# Mutating a nanobody against a Haloferacaceae DUF7718 protein

The surface covered by the nanobody combined a set of strands, rich in aromatic side chains, with a neighbouring helix bearing several acidic ones. It belonged to a DUF7718 domain-containing protein from Haloferacaceae, and the sequence used may be one domain of that protein.

Target: MRGEDSPRDYDREFTTPLEFRVRRRIGYSHDHGMVTRFVVQLEYRFDDGWREVVRFDHDPEGEQDHDVTVEGVHMDVYRDGEKIRSPEIFPPMPANDALTSAEEHLTQHGERYIKRFEEWHDIRRNR

Starting nanobody: DVQLQASGGGSVQAGGSLRLSCVASQNISSFHSMGWYRQVPGSQRERVALINSDFINYAGSVEGRFTISRDNAKNSIYLQMNNLKPEDSAVYYCRAALLQEYWGQGTQVTVSS

This is the structural model for those sequences.
């Protein structure tokens, strides 16, 4: 965060290293057993910090008005630090389901997204 | 290093009940989630129920019939399955998620009509 404002805090945060230079970040807030906001994303380490690879989020109070219960569950895809597309991965669903489905999706497909990201950025896997 | 042992499967007539158990080799309060999944041969595993300290999540097809619970003192989660239907027949697996996902060996549930 090179002088940029940080995202809003979440009640729970989990950062999981997946492999060299790759991590998954999960954050969510909740109220009375209901998820109110979340992020599930893959990140890649560059010399100047971590960059987004793909991102799911639910933030109905945010500027972009991402509400998975109305708009469905979209995966933001990043290249060169910019969101280049945001395909719908799941139809509208409750936020609890969306958080879980996003996490499962990245567990199942994340390696493909990381490989594509590496190809886009001319990154060679060492080892 | 994380081991999960699932048990409690069996055969039952439609309308019957079963209770599945999953015991973890470490303190389950450290996982960000644990849950039950099921698989019929030739299909992908599907989420049945998930629990963490903040919320519970059920598949629509089992809501109202199945209840997930956990017992931190026994490092266990449970799935109480009531009003079983033939469509519930599957191998049931428990899953825990922390740094990565961990799966137990499955336990077969067979529901006869």
């Amino acid at each position: 965060m090179r002088g940029e404002d940080s995202p809003r805090d979440y009640d729970r945060e989990f950062t999981t290293p997946l492999e060299f230079r790759v991590r998954r970040r999960i954050g969510y807030s909740h109220d009375h057993g209901m998820v109110t906001r979340f992020v599930v994303q893959l990140e890649y380490r560059f010399d100047d910090g971590w960059r987004e690879v793909v991102r799911f989020d639910h933030d109905p109070e945010g500027e972009q008005d991402h509400d998975v219960t109305v708009e469905g569950v979209h995966m933001d895809v990043y290249r060169d630090g910019e969101k280049i597309r945001s395909p719908e991965i799941f139809p509208p669903m409750p936020a609890n389901d969306a958080l879980t489905s996003a996490e499962e999706h990245l567990t199942q497909h994340g390696e493909r997204y990381i490989k594509r990201f590496e190809e886009w950025h001319d990154i060679r896997r060492n080892r | 290093d994380v081991q999960l042992q699932a048990s409690g499967g069996g055969s039952v007539q439609a309308g019957g009940s079963l209770r599945l158990s999953c015991v973890a080799s470490q303190n389950i309060s450290s996982f960000h989630s644990m849950g039950w999944y099921r698989q019929v041969p030739g299909s992908q595993r599907e989420r049945v129920a998930l629990i963490n300290s903040d919320f519970i999540n059920y598949a629509g097809s089992v809501e109202g019939r199945f209840t997930i619970s956990r017992d931190n003192a026994k490092n266990s989660i449970y799935l109480q399955m009531n009003n079983l239907k033939p469509e519930d027949s599957a191998v049931y697996y428990c899953r825990a998620a922390l740094l990565q996902e961990y799966w137990g060996q499955g336990t077969q549930v067979t529901v006869s009509s």

All structures and outcomes here came from computation, and no affinity was measured. Residues are numbered sequentially along each chain, not by an antibody scheme.

In the starting model, the binder's CDR2 lay between the target's strand residues R12, Y28 and H30 and the helix around N96. The framework met that helix at T100, S101 and E104, while CDR1 and CDR3 reached F14, T16, E103 and T107. Each mutant was made from, and compared with, the current lead, initially the starting nanobody.

## 1. F55Y, R95K, E101S

The binder's F55, in CDR2, packed against the target's Y28, G33, V35, N96 and L99. In CDR3, R95 formed a salt bridge with target E103, and E101 rested on target T107. The triple mutant ranked far lower. It had no reliable pose, and the loss could not be assigned to any one mutation.

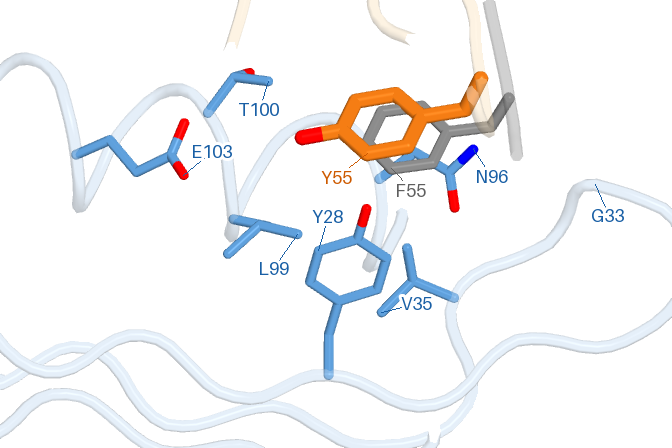
F55Y (old side chain gray, new orange) among target residues (blue) including Y28, V35, N96 and L99. Here and below, any dashes link polar atoms that lie close in one sampled model; the text goes by what most predictions agree on, which may be fewer bonds.

## 2. L98S

L98, in the binder's CDR3, only grazed the target's T16 and R24. Serine here was predicted to weaken binding. No dependable pose emerged, and such light contacts did not explain the decline.

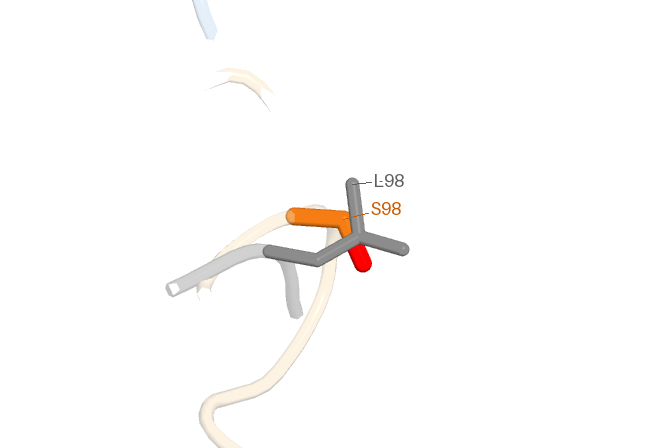
L98S, with no target residue close enough to be drawn.

## 3. S53G

The CDR2 residue S53 made marginal contact with the target's R12. The glycine mutant was a much poorer predicted binder and could not be placed with confidence. Glycine frees the backbone, so it may have loosened the loop carrying the binder's D54 and F55.

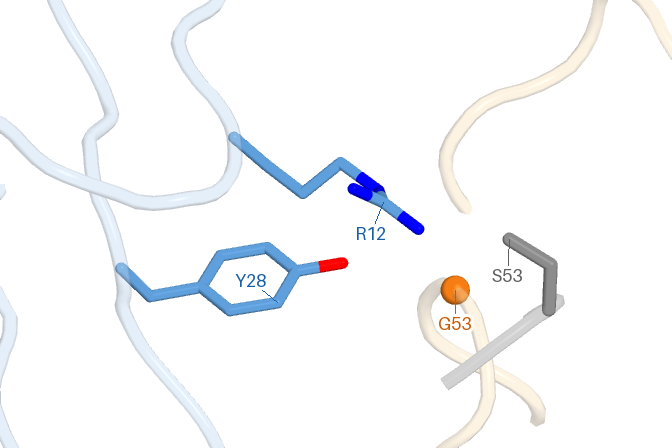
S53G near the target's R12 and Y28.

## 4. N52A, F55L, L99F

The binder's N52 hydrogen-bonded to target Y28, its F55 sat between the strands and helix, and its L99, in CDR3, lay against target T16. Together the mutations were expected to reduce affinity sharply. The pose was uncertain. Alanine cannot make the side-chain hydrogen bond and leucine lacks a ring, but their separate costs were unknown.

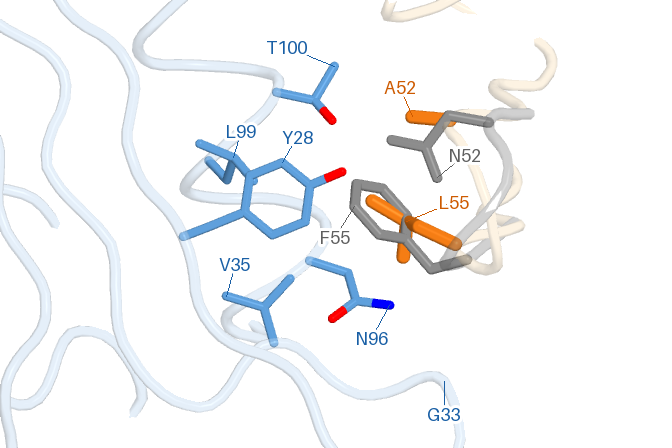
F55L and N52A with the target's Y28, V35, N96 and L99.

## 5. R95Y

The binder's R95 paired with E103 on the target helix. With tyrosine in its place, the design ranked far lower. No trustworthy pose was found. Removing a positive charge beside this acidic helix was a plausible cause.

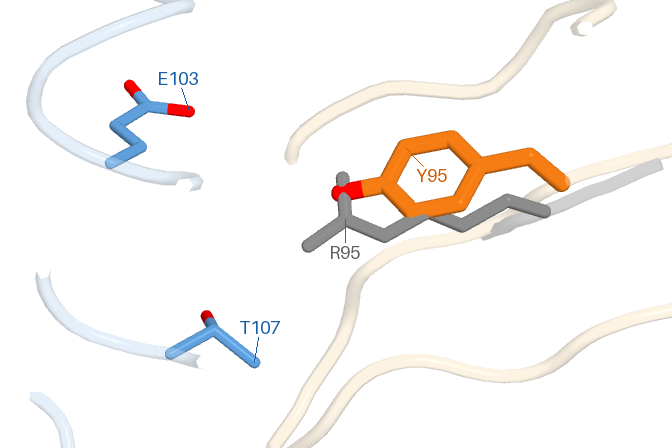
R95Y beside the target's E103 and T107.

## 6. F55H

The ring of the binder's F55 lay in a largely nonpolar pocket lined by target Y28, V35 and L99. Histidine was predicted to weaken binding greatly. The model gave no firm placement; a smaller, more polar ring probably suited the pocket less well.

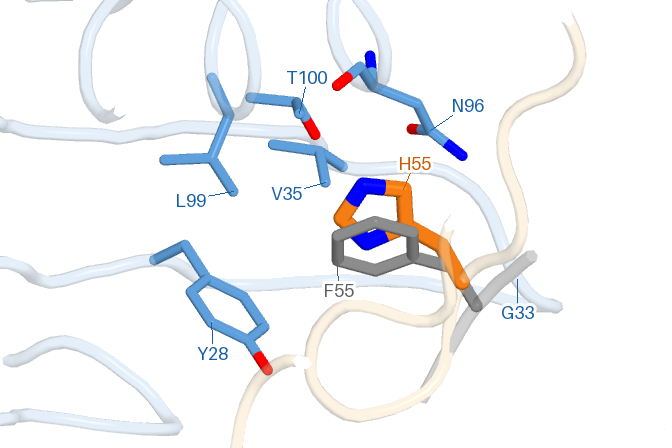
F55H among the target's Y28, G33, V35, N96 and L99.

## 7. L99G

The binder's L99 packed on T16, on a target strand. Removing the side chain was expected to enhance affinity, and this mutant became the current lead. The backbone of G99 hydrogen-bonded to the target's R24. Less bulk and more flexibility may have let the CDR3 main chain approach the arginine.

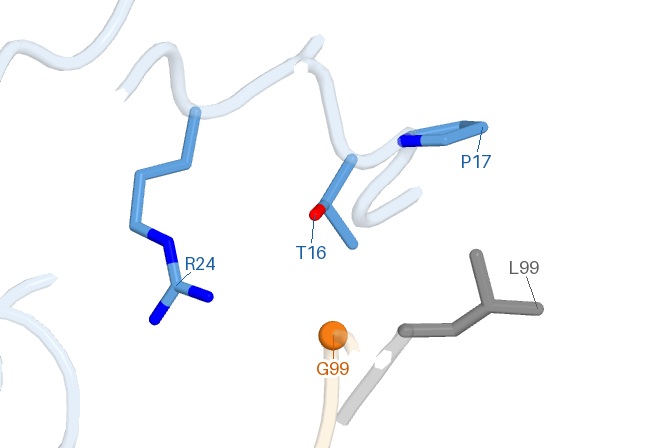
L99G near the target's T16, P17 and R24.

## 8. E101S

E101, in the binder's CDR3, leaned on the target's T107. Serine, now tried as a single mutation, made a far poorer predicted binder. There was no credible pose. The short side chain may have failed to reach T107, though that contact hardly accounted for so large a drop.

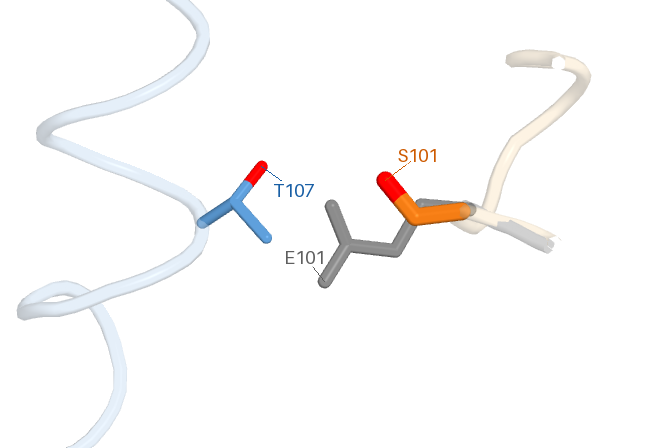
E101S next to the target's T107.

## 9. D54E

D54, in CDR2, formed a salt bridge with the target's R12 and hydrogen bonds with Y28 and H30, while packing against these residues. The glutamate mutant ranked far lower. Its placement was unresolved. Since the charge was kept, the extra methylene probably spoiled the fit.

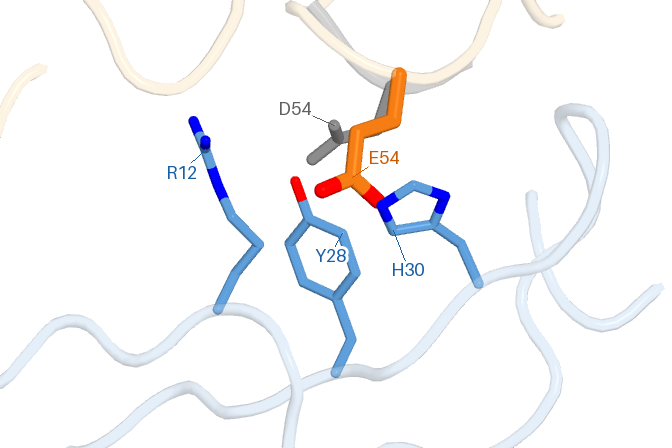
D54E with the target's R12, Y28 and H30.

## 10. L50V

In the current lead, the CDR2 residue L50 just brushed the target's T100. Valine was predicted to strengthen binding and was carried forward with L99G. V50 packed against T100, and the binder's H32 gained contact with target I26. Binder N57 exchanged its hydrogen bond to target D97 for one to the backbone of N96. The shorter side chain perhaps let the nanobody settle more snugly.

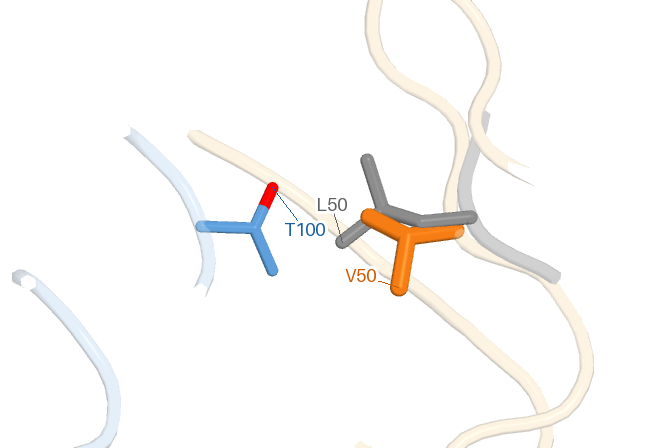
L50V beside the target's T100.

## 11. D54Y

The binder's D54 still engaged the target's R12, Y28 and H30. A large reduction in affinity was expected with tyrosine. Y54 packed on target R12, F14 and Y28 but made neither the salt bridge nor the hydrogen bonds, and binder F55 lost touch with target G33 and N96. Ring packing apparently could not replace the polar network.

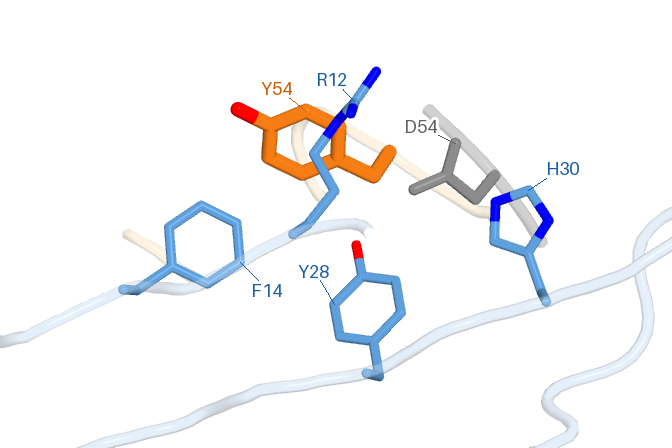
D54Y with the target's R12, F14, Y28 and H30.

## 12. D54Q

Here the binder's aspartate, paired with target R12, gave way to a longer, neutral amide. This was a much poorer predicted binder, without a convincing pose. Glutamine can hydrogen-bond but cannot form a salt bridge, and its length may also have counted against it.

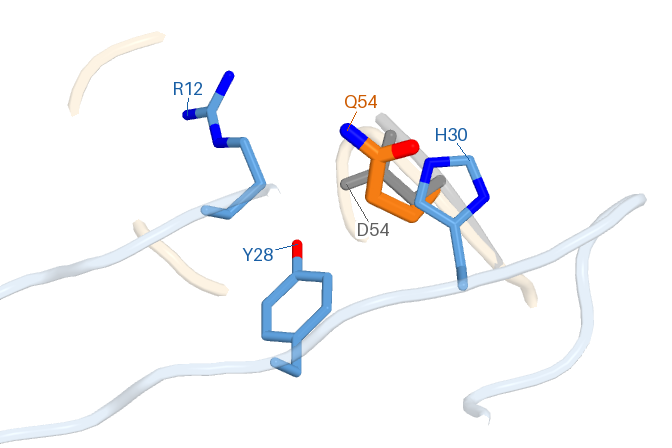
D54Q facing the target's R12, Y28 and H30.

## 13. D54E

Glutamate was tried again, now alongside V50, in place of the binder aspartate that bridged target R12, Y28 and H30. It ranked far below the current lead. This time a pose was obtained: E54 kept the R12 salt bridge and the Y28 hydrogen bond, but not the hydrogen bond to H30. Binder R47 also stopped packing on target E104. Charge alone seemed insufficient without aspartate's shorter reach.

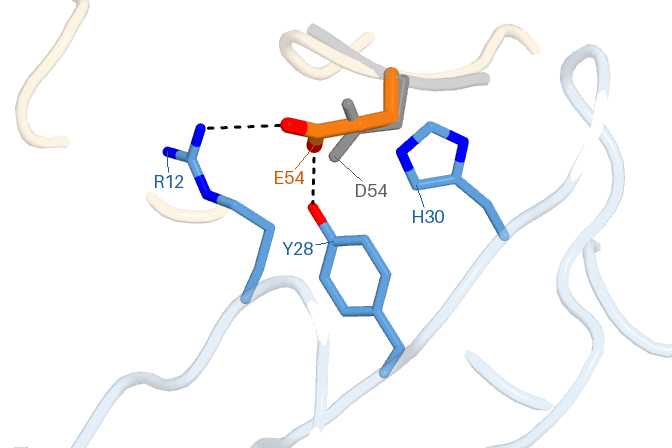
D54E against the target's R12, Y28 and H30.

## 14. D54K

Lysine reversed the charge of the binder's D54, the partner of target R12. Binding was predicted to weaken severely. No pose could be trusted, but a long, positive side chain would probably crowd the site and repel the arginine.

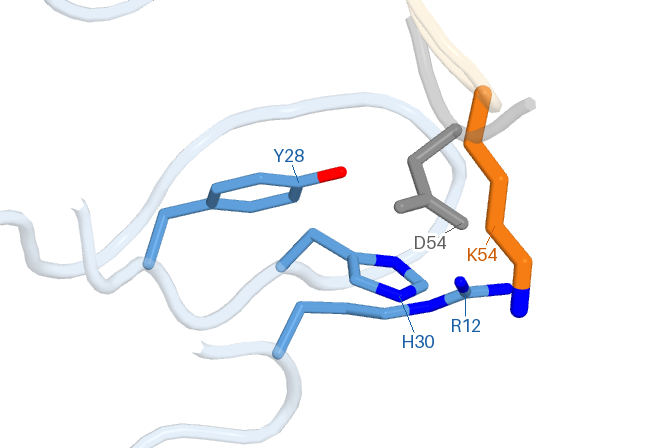
D54K near the target's R12, Y28 and H30.

## 15. F55Q

The binder's F55 packed between target Y28 and V35 on the strands and N96 and L99 on the helix. Glutamine was expected to reduce affinity substantially. The complex was not confidently modelled. A flexible amide was presumably a poor substitute for a flat, hydrophobic ring.

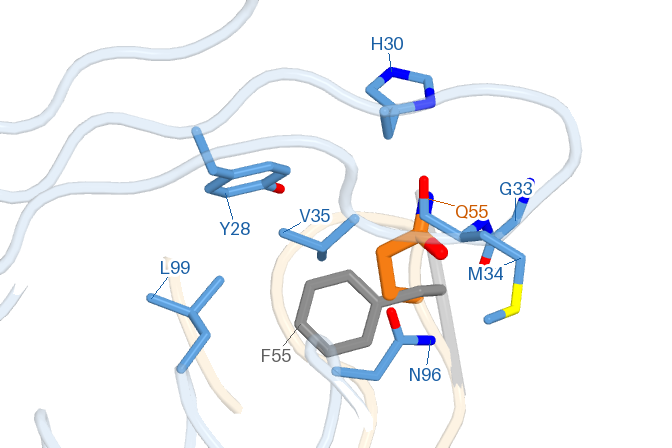
F55Q among target residues including Y28, V35, N96 and L99.

## 16. V50Y

The binder's V50 sat against the target's T100. The tyrosine mutant ranked far lower. Y50 still packed on T100, and binder R47 gained a salt bridge with target D97, but binder N57 switched from the N96 backbone back to D97. The bulky ring may have undone the closer seating that valine allowed.

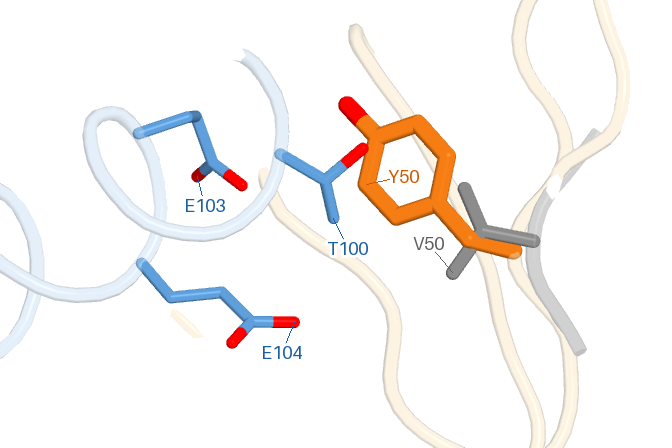
V50Y with the target's T100, E103 and E104.

## 17. F55H

Histidine again replaced the binder's F55 in the pocket by target Y28, V35 and L99, this time with V50 and G99 present. The result was a poorer predicted binder. The pose shifted, with H55 packing on target P94 and N96 and hydrogen-bonding to D97. Binder H32 moved to target Y28, L99 and E103, while binder R47 and V50 lost their packing on T100. The polar ring seemed to prefer partners outside the pocket.

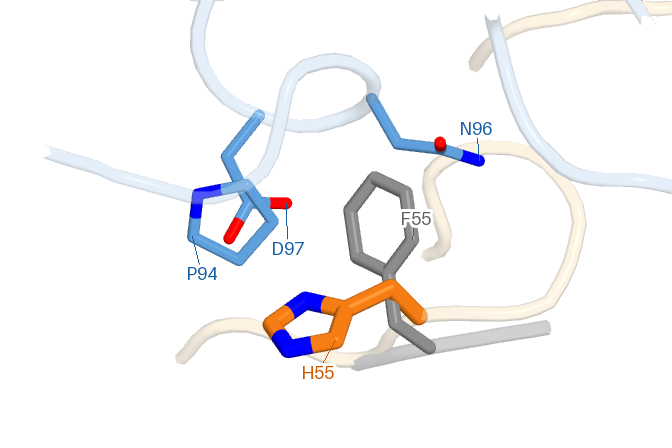
F55H with the target's P94, N96 and D97, the earlier binder laid onto the mutant's pose.

## 18. H32V

H32, in CDR1, touched the target's F14, I26 and E103. Valine was expected to enhance affinity, and the mutant became the current lead. V32 kept the contacts with F14 and I26 but not E103. The backbone of binder L98 gained a hydrogen bond to target R24, while F55 lost contact with target G33. A compact, nonpolar side chain probably matched the hydrophobic patch better.

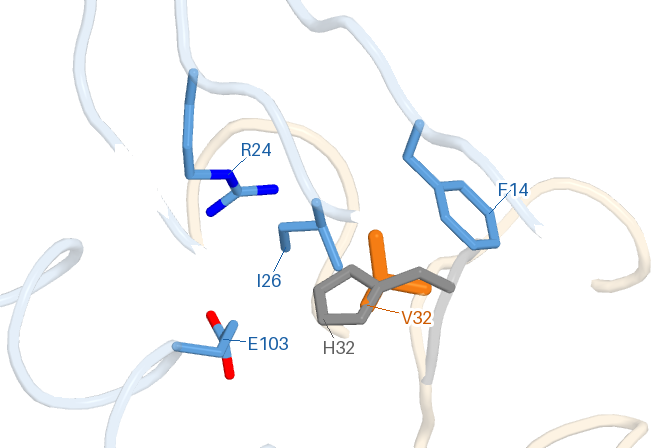
H32V with the target's F14, R24, I26 and E103.

## 19. S53Q, I56V, L98S

In the binder's CDR2, S53 skimmed target R12 and the backbone of I56 hydrogen-bonded to target N96. In CDR3, the L98 backbone bonded to target R24. The combination was predicted to strengthen binding and was kept.

Q53 packed on R12, and V56 and S98 retained the backbone bonds. Binder N57 added packing on N96, while G99 lost its bond to R24. Glutamine's reach may have helped, but no mutation could be credited individually. L98S alone had ranked lower in the starting nanobody, so its effect either depended on context or was outweighed here.

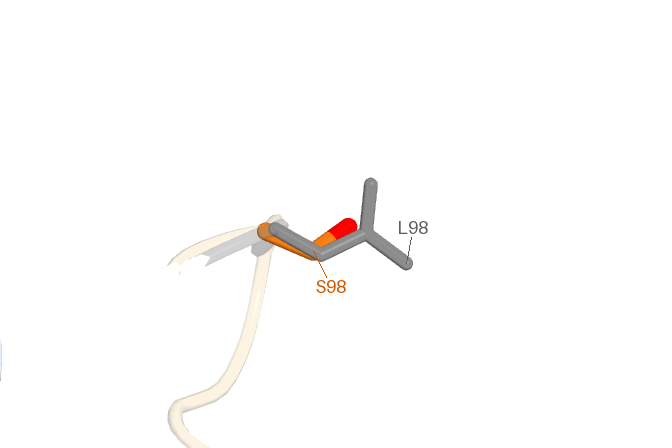
L98S in the triple mutant, with no target residue near enough to be drawn.

## The resulting design

The best design overall was mutant 19, carrying H32V, L50V, S53Q, I56V, L98S and L99G. It ranked far higher than the starting nanobody, and its interface was predicted with confidence.

Final nanobody: DVQLQASGGGSVQAGGSLRLSCVASQNISSFVSMGWYRQVPGSQRERVAVINQDFVNYAGSVEGRFTISRDNAKNSIYLQMNNLKPEDSAVYYCRAASGQEYWGQGTQVTVSS

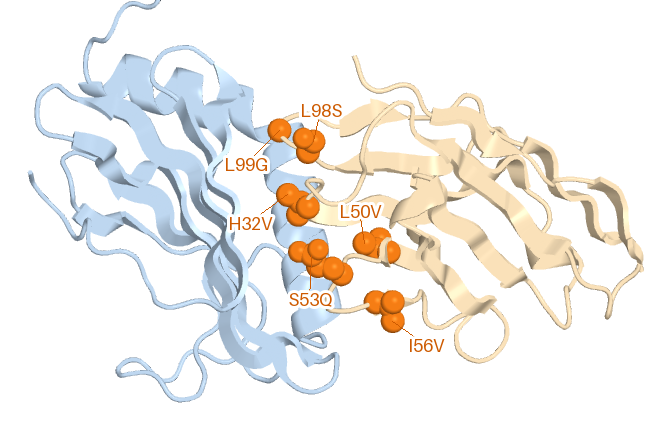
The final complex, with the target pale blue, the binder pale orange and the side chains that differ from the start as orange spheres.

## What this target wants from a binder

The predictions favored a CDR2 anchored by D54 and F55. Position 54 called for a short acid able to engage the target's R12, Y28 and H30 together; glutamate, glutamine, tyrosine and lysine all ranked far lower. Position 55 called for a hydrophobic ring against target Y28, V35 and L99, with polar histidine and glutamine disfavored.

Along the target helix, the models favored keeping binder R95 opposite E103 and binder E101 against T107. The framework's Y37 and R47 engaged target E104, and CDR2's N57 bonded to N96 and T100, though these binder positions were never varied.

Elsewhere, small residues were preferred: valine at binder position 32 against target F14 and I26, valine at 50 against T100, and glycine at 99, with the CDR3 backbone near R24. That preference was local, and the predictions argued against glycine at 53 and serine at 101, as well as a bulky ring at 50.